# Mutating a minibinder against an HTH domain protein

The target was an HTH domain protein: MVSDPASSEDSPSLQNVLDALDDANCRAILRETAEPMTANELIDACDIPKSTLYRKLELLSRASLVREQDTINPGGGRTTRYERDFDDVTISMDDEDDLSVAVKRPPRSPDERLEDIWSKMGDEL

Starting binder: QDLYKGKRLFAIITKRYDKNGNLDMTEIIDYYEDGVKVSTRTRKDRTVAIILYPDGTYEIVRLN

The two are predicted to dock like this:
């Protein structure tokens, strides 16, 4: 919509998105993160070293293609998981003959009913 | 502080940052043993929570 305050000017840079999507390990991580995954689960699923995983997660985060969530477990422990944070990436020629990128994001809350309720509040959050 | 008196199983904390890298919003979702979920969003000086019951009904609590 034209009225979206988060314009394409504020989107992740085209180069960051292209660099991430060009990387085979980044693509593997994206394939495995339709559901939230711990680092250890991703190391196993993608068959990559731990240091490589974290470098690729950094690339994906700068491209705004993954998000990080902390779970506070029973007993107080904290578990970090990573999840794919886009529905679509669209690359287009704009009116000035430059390539532009738009990233369509999934709902903010992991719970669909909660997100629906939040969206109906006309206030500030 | 606990908005709901049930036993919490776990919580998920999500943070969103604005284009300048400043914290824009924090959401905490507490998942309770009886199926209640409490979603709390904090942005600037406002905190609002939604208590969502298993039957889909909900309450809104404005904390400031």
């Amino acid at each position: 919509m034209v009225s979206d305050p988060a314009s394409s000017e504020d989107s992740p840079s085209l180069q960051n998105v292209l660099d991430a999507l060009d990387d085979a390990n980044c693509r593997a991580i994206l394939r495995e993160t339709a559901e939230p995954m711990t680092a250890n689960e991703l190391i196993d699923a993608c068959d990559i070293p731990k240091s490589t995983l974290y470098r690729k997660l950094e690339l994906l985060s700068r491209a705004s293609l993954v998000r990080e969530q902390d779970t506070i477990n029973p007993g107080g422990g904290r578990t970090t998981r990573y999840e794919r944070d886009f529905d679509d990436v669209t690359i287009s020629m704009d009116d000035e003959d430059d390539l532009s990128v738009a990233v369509k994001r999934p709902p903010r809350s992991p719970d669909e009913r909660l997100e629906d309720i939040w969206s109906k509040m006309g206030d500030e959050l | 502080q606990d908005l709901y008196k049930g036993k919490r199983l776990f919580a998920i904390i999500t943070k969103r940052y604005d284009k300048n890298g400043n914290l824009d919003m924090t959401e905490i979702i507490d998942y309770y043993e009886d199926g209640v979920k409490v979603s709390t969003r904090t942005r600037k000086d406002r905190t609002v929570a939604i208590i969502l019951y298993p039957d889909g009904t909900y309450e809104i609590v404005r904390l400031n």

All structures and binding effects here were predicted by computation, and none was measured experimentally.

## The polar rim and the strand pairing

The first variant carried R62K on strand 5 of the binder, where the arginine had formed a salt bridge with target E124. Predicted affinity was essentially unchanged, and the starting design remained the current lead. K62 made no consistent contact, and binder R46 stopped packing against E124, which suggested that these interactions contributed little.

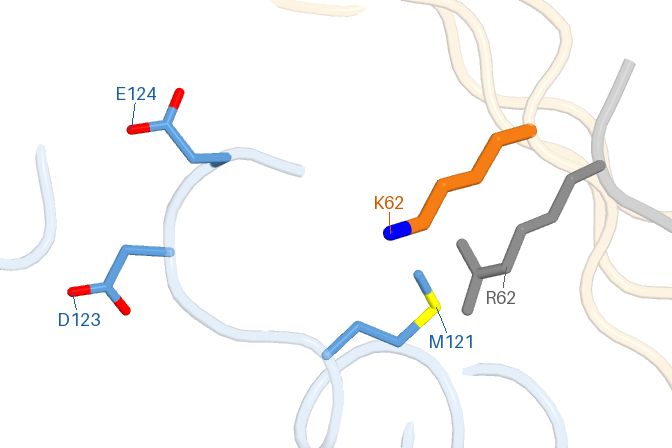
R62K beside target M121, D123 and E124, with the old side chain in gray, the new one in orange and target residues in blue. Each close-up shows one of several predicted models, with close polar atoms joined by dashes; the text goes by what most predictions agree on, which may be fewer bonds.

K37H replaced a strand 3 lysine that lay against target D111 and L114 and formed a salt bridge with D111. The variant was about as good a predicted binder as the lead and was not kept. The binder shifted: H37 met target P110, binder Y31 gained a hydrogen bond to D111, and binder I29 left P110 and L114. The gains may have balanced the losses.

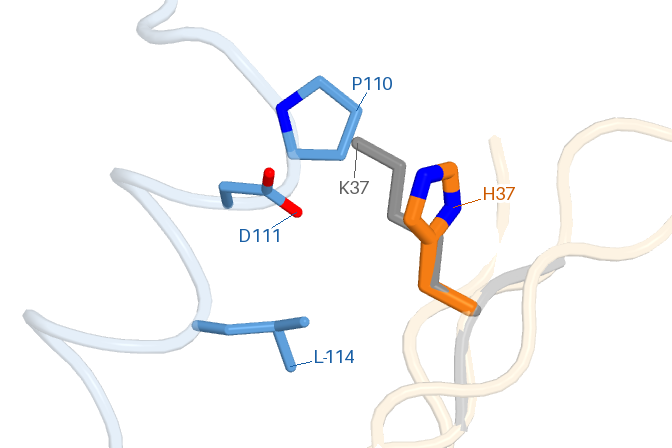
K37H with target P110, D111 and L114, the old binder superimposed on the new pose.

L9K, A11P and T42R came together. On strand 1, L9 had grazed target I72, N73 and P74, while A11 packed against I72 and shared a backbone hydrogen bond with it. T42, on strand 3, only just reached target L125. Predicted affinity fell, and the binder could not be placed reliably. Proline lacks an amide hydrogen and may have disrupted the strand pairing, although its effect was not isolated.

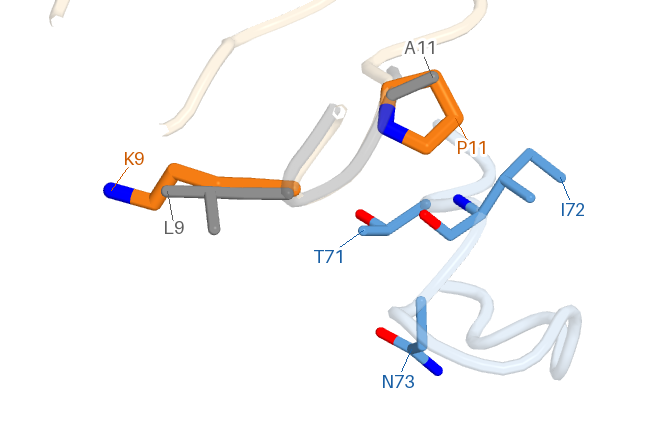
A11P and L9K near target T71, I72 and N73, the variant superimposed on the earlier design's pose.

R43V shortened a strand 3 side chain that had rested against target L125. Predicted affinity held level, so the lead stayed as it was. V43 had no lasting contact with the target, implying that the arginine's packing was dispensable.

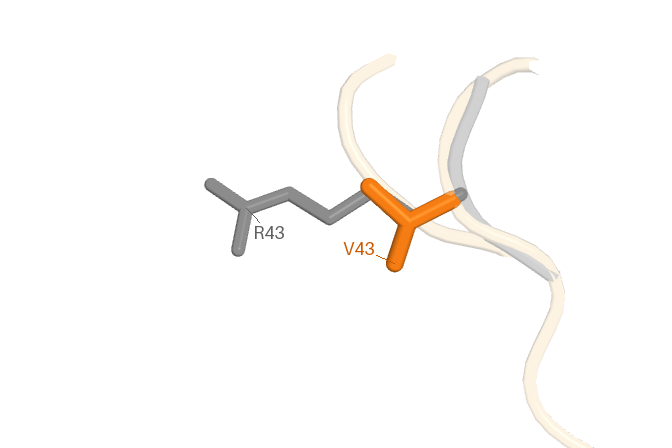
R43V with the old binder superimposed on the new pose and no target residue near enough to draw.

## The sheet facing the target's C-terminal helix

R46Y and I50F put two aromatic residues on strand 4. R46 had formed a salt bridge with target E124, and I50 had sat among target L114, I117, W118 and M121. The pair made a poorer predicted binder, with no dependable pose. Phenylalanine might have crowded the helix, but the tyrosine could also have been responsible.

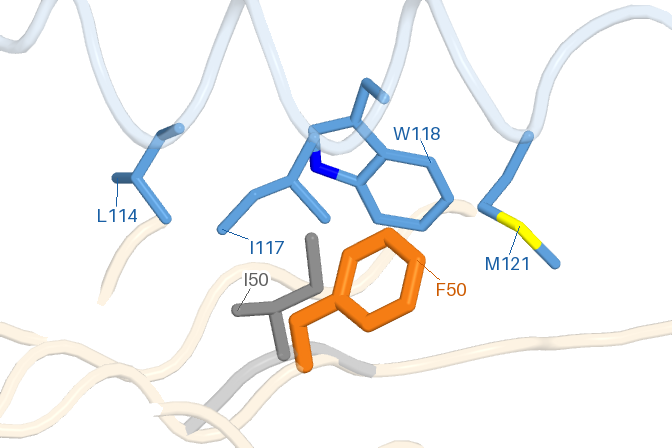
I50F among target L114, I117, W118 and M121.

The next variant combined I12V, E27N and R46G. Binder I12, on strand 1, had packed against target Q69; E27, on strand 2, had brushed target R108, S109 and W118; and R46 had paired with target E124. Predicted affinity dropped, and the binding geometry became uncertain. Reduced packing or a strand loosened by glycine could have contributed, but the mutations could not be told apart.

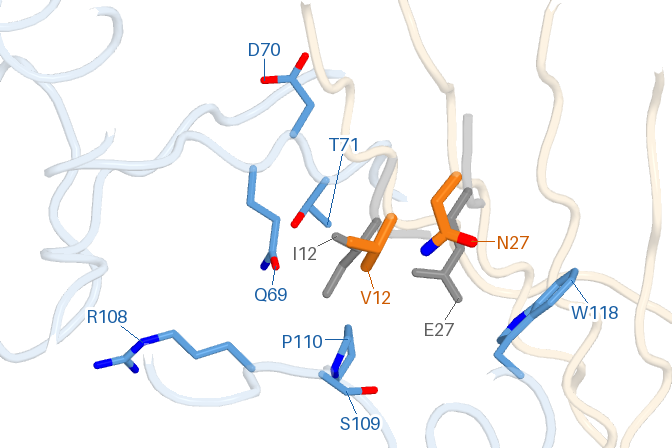
I12V and E27N with nearby target residues, including Q69, R108, S109 and W118.

S39V changed a strand 3 serine that touched target L114 and W118 and hydrogen-bonded to the latter. There was no appreciable change in predicted affinity, and serine was retained. V39 touched only L114, while binder V48 gained contact with target M121 and binder K37 bonded to the backbone of target P110. These adjustments perhaps offset the lost hydrogen bond.

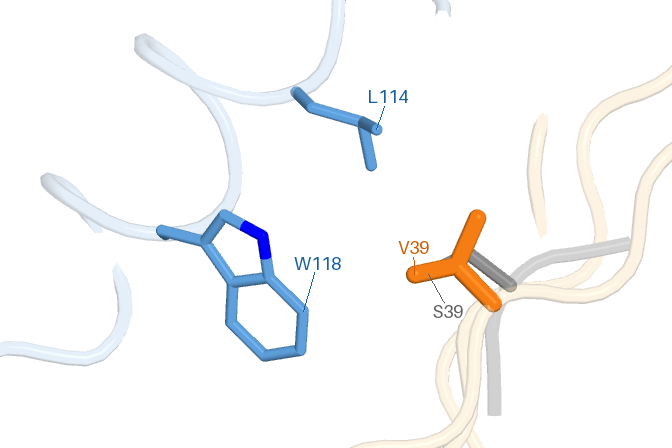
S39V beside target L114 and W118.

L52D placed an acid on strand 4, where leucine had packed against target R113 and L114. This was a poorer predicted binder, and no reliable complex emerged. Although R113 offered a positive charge, the site probably needed a nonpolar side chain, and nearby target D111 may have repelled the aspartate.

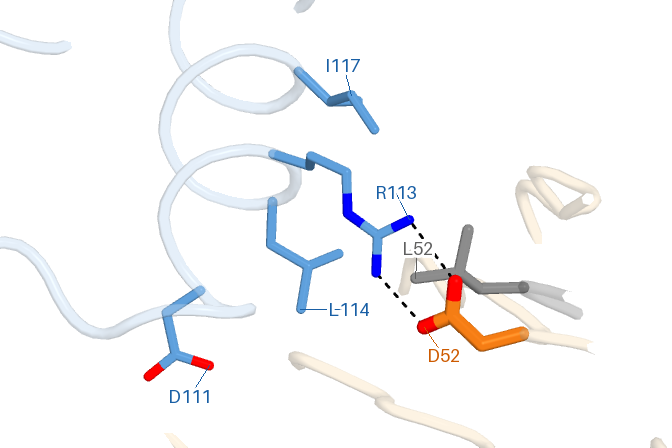
L52D with target D111, R113, L114 and I117.

A11L, E27K and A49G spanned three strands. Binder A11 had paired with target I72, E27 had lightly touched target R108, S109 and W118, and A49 on strand 4 had skimmed W118. Predicted affinity fell, leaving the pose unresolved. A lysine near R108 and a flexible glycine within the sheet were both plausible liabilities, though neither was tested alone.

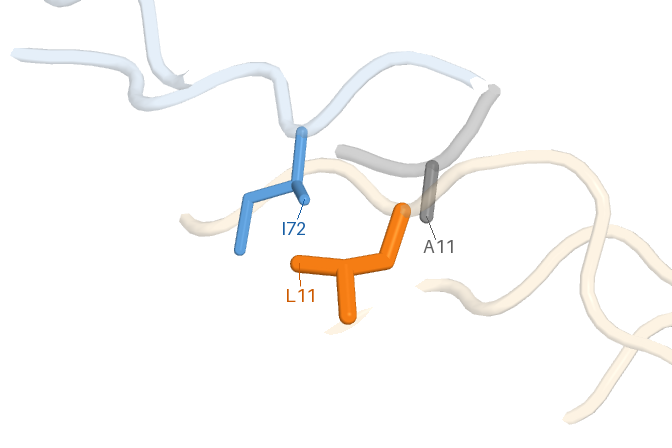
A11L beside target I72.

L52Y and R62V replaced the binder leucine lying against target R113 and L114 and the binder arginine paired with target E124. The fall in predicted affinity was large, and no trustworthy pose was obtained. Since R62K had lost the salt bridge harmlessly, a bulky tyrosine against the helix seemed the likelier cause, though valine may have had its own cost.

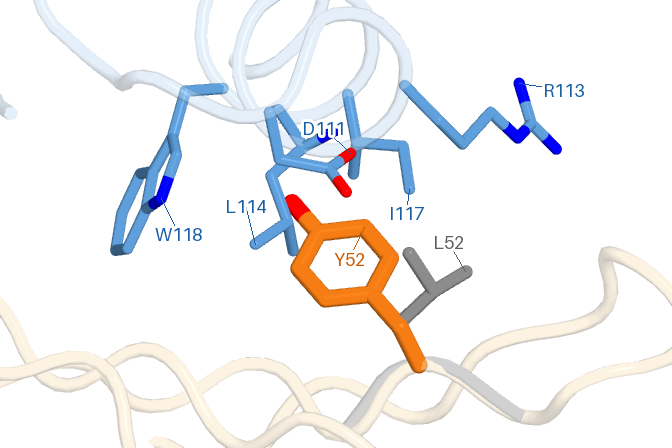
L52Y with target D111, R113, L114, I117 and W118, the variant superimposed on the earlier design's pose.

V48R lengthened a strand 4 residue that contacted target W118 and L125. Predicted affinity stayed about the same, and the starting design was still the lead. R48 kept both contacts, presumably through the nonpolar part of its side chain. Binder R46 traded its salt bridge with target E124 for contact with L125, suggesting that this bridge was also expendable.

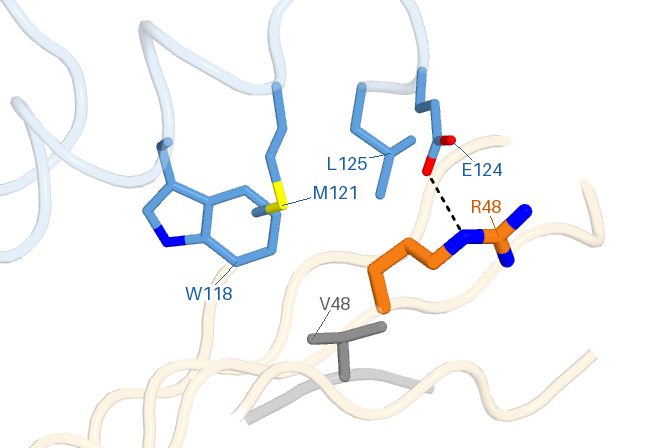
V48R near target W118, M121, E124 and L125.

## Target I72 and the approach to the helix

F10L and I29N reduced the hydrophobic bulk of strands 1 and 2. F10 had packed against target T71, and I29 against target P110 and L114. Predicted affinity rose, and this variant became the current lead. L10 only grazed T71 and I72, and N29 scarcely reached L114. Elsewhere, binder V48 gained contact with target M121, and binder R16 with the similarly charged target R105. The contacts did not clearly explain the gain, and neither mutation could be credited alone.

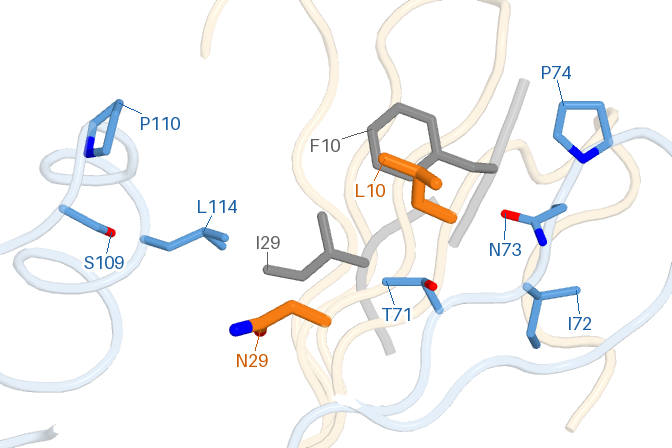
F10L and I29N with nearby target residues, including T71, I72, P110 and L114.

R41E reversed a charge on strand 3. The arginine had formed a salt bridge with target E115, packed against target W118 and L125, and hydrogen-bonded to the L125 backbone. The result was a better predicted binder, which took over as lead with F10L and I29N retained. E41 still touched W118 and now formed a salt bridge with target R108. That residue had been close to binder R41 in the starting design, so an acid probably suited the local charge better.

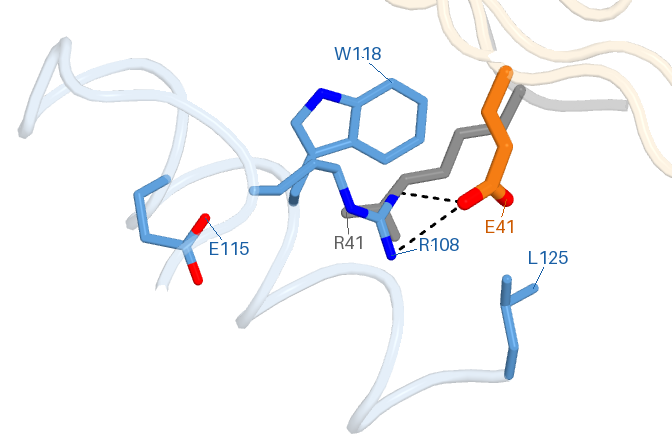
R41E with target R108, E115, W118 and L125.

A11F, I13L and K37L were then introduced together. Binder A11 and I13 had made backbone hydrogen bonds to target I72 and D70, respectively, and both packed against I72. K37 had touched target L114 and paired with target D111. Predicted affinity fell sharply, and the binder had no well-defined placement. Extra bulk at position 11 or the loss of a polar partner for D111 might have been responsible.

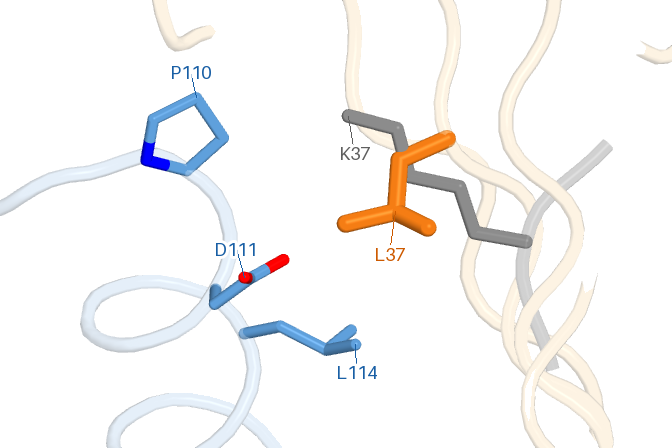
K37L beside target P110, D111 and L114.

I12M and L52F altered the strand 1 residue touching target Q69 and the strand 4 residue touching target R113 and L114. The variant was a much poorer predicted binder, without a credible pose. Like L52Y, it suggested that an aromatic ring fitted badly at position 52, although both had come with a second mutation.

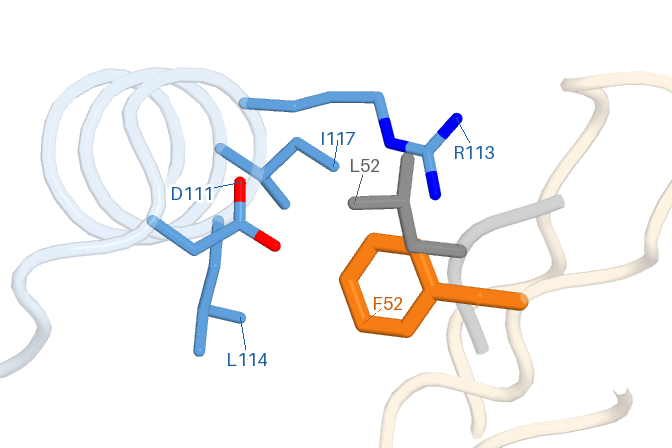
L52F with target D111, R113, L114 and I117.

I13L was next tested alone, at the residue that bonded to the backbone of target D70 and packed against target I72. Predicted affinity hardly moved, and the mutation was not carried forward. L13 kept the backbone bond but lost the packing, while binder K15 gained a salt bridge to D70. The earlier triple mutant's decline therefore probably involved A11F or K37L.

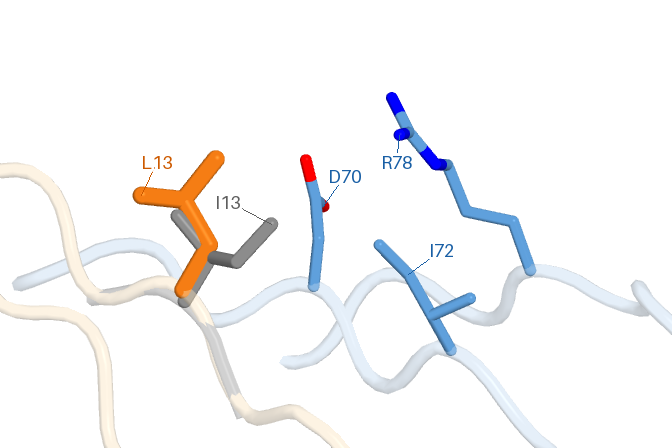
I13L near target D70, I72 and R78.

## Around target R67, R108 and D111

T14Y, E27W and I50G enlarged side chains on strands 1 and 2 and removed one from strand 4. T14 had contacted target R67 and Q69, E27 target R108, and I50 target L114, I117, W118 and M121. Predicted affinity rose, and all three mutations entered the lead.

Y14 packed against target Q69 and S109, and W27 lay against R67 and R108 with a hydrogen bond to the R108 backbone. G50 barely reached M121. Binder K15 gained a salt bridge with target D70, and binder Y17 a hydrogen bond with target E68. Aromatic rings pack well against arginines, so the new contacts may have outweighed the loss of I50. Whether glycine itself helped remained unknown.

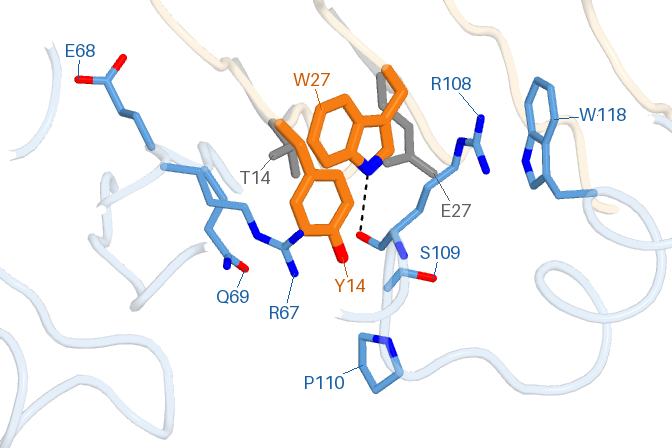
T14Y and E27W with nearby target residues, including R67, Q69, R108 and S109.

Y31W exchanged aromatic residues on strand 2, where the tyrosine had hydrogen-bonded to target D111. Predicted affinity fell steeply, and the lead was unchanged. W31 touched D111 without the hydrogen bond, and binder Y14 lost contact with target S109. The tyrosine hydroxyl probably met the carboxylate in a way that the larger indole could not.

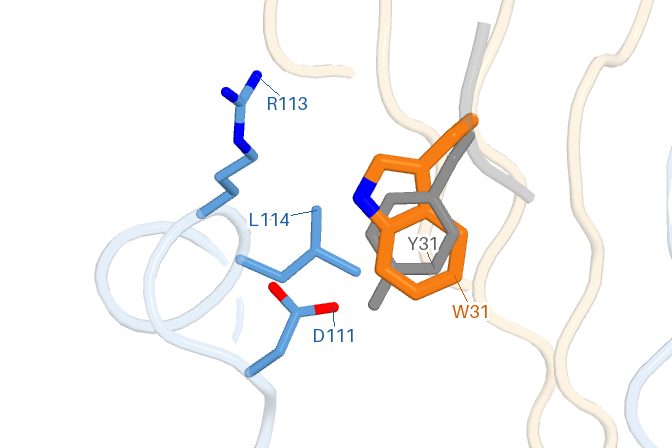
Y31W beside target D111, R113 and L114.

R16Y was paired with Y53W. R16, on strand 1, had formed a salt bridge with target D85 and packed against target R105, despite lying near the positive charges of both R105 and target R67. Y53, on strand 4, had no persistent target contact. This variant was a far poorer predicted binder and was not kept. The pose shifted, with Y16 touching R67 and R105 and hydrogen-bonding to R67, while W53 still made no regular contact. Binder Y14 and Y17 lost their packing against target S109 and E68, respectively. Losing the D85 bridge was a plausible cause, but an indirect effect of W53 could not be excluded.

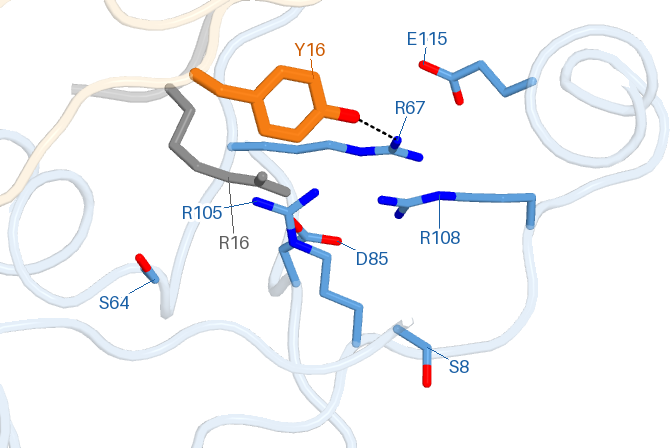
R16Y with nearby target residues, including R67, D85 and R105.

## The whole interface

The best design carried F10L, T14Y, E27W, I29N, R41E and I50G, and was a far better predicted binder than the starting design.

Final sequence: QDLYKGKRLLAIIYKRYDKNGNLDMTWINDYYEDGVKVSTETRKDRTVAGILYPDGTYEIVRLN

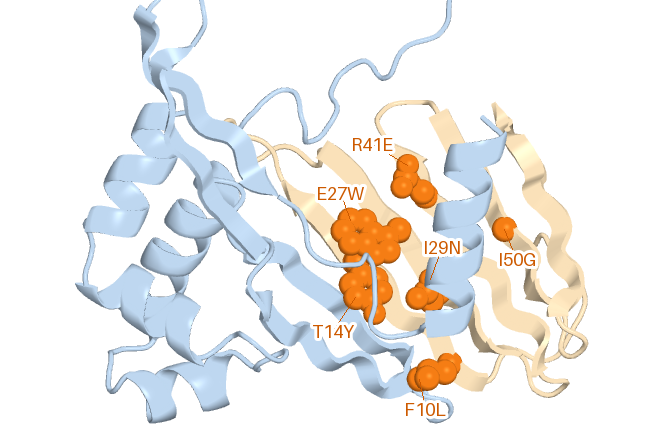
The final complex, with the target in pale blue, the binder in pale orange and side chains that differ from the start as orange spheres.

The predictions favored a binder whose first strand paired with the target, through backbone bonds from binder A11, I13 and K15 to target I72, D70 and E68. Alanine suited position 11, as every variant replacing it fared worse, though always alongside other mutations. Aromatic Y14 and W27, favored as a set with G50, covered target R67, Q69, R108 and S109. The preferred polar partners were an acid at binder position 41 for target R108, tyrosine at 31 for target D111 and, less certainly, arginine at 16 for target D85.

Against the target helix, the predictions favored leucine at binder position 52, with binder K37, S39, V48, Y58 and I60 also covering the surface formed by target L114, I117, W118 and M121. Individual salt bridges to target E124 appeared to matter little. The clearest things to avoid were aspartate at position 52 and tryptophan at 31. Combined mutations also cast doubt on aromatic residues at 50 or 52 and on proline or bulky side chains at 11.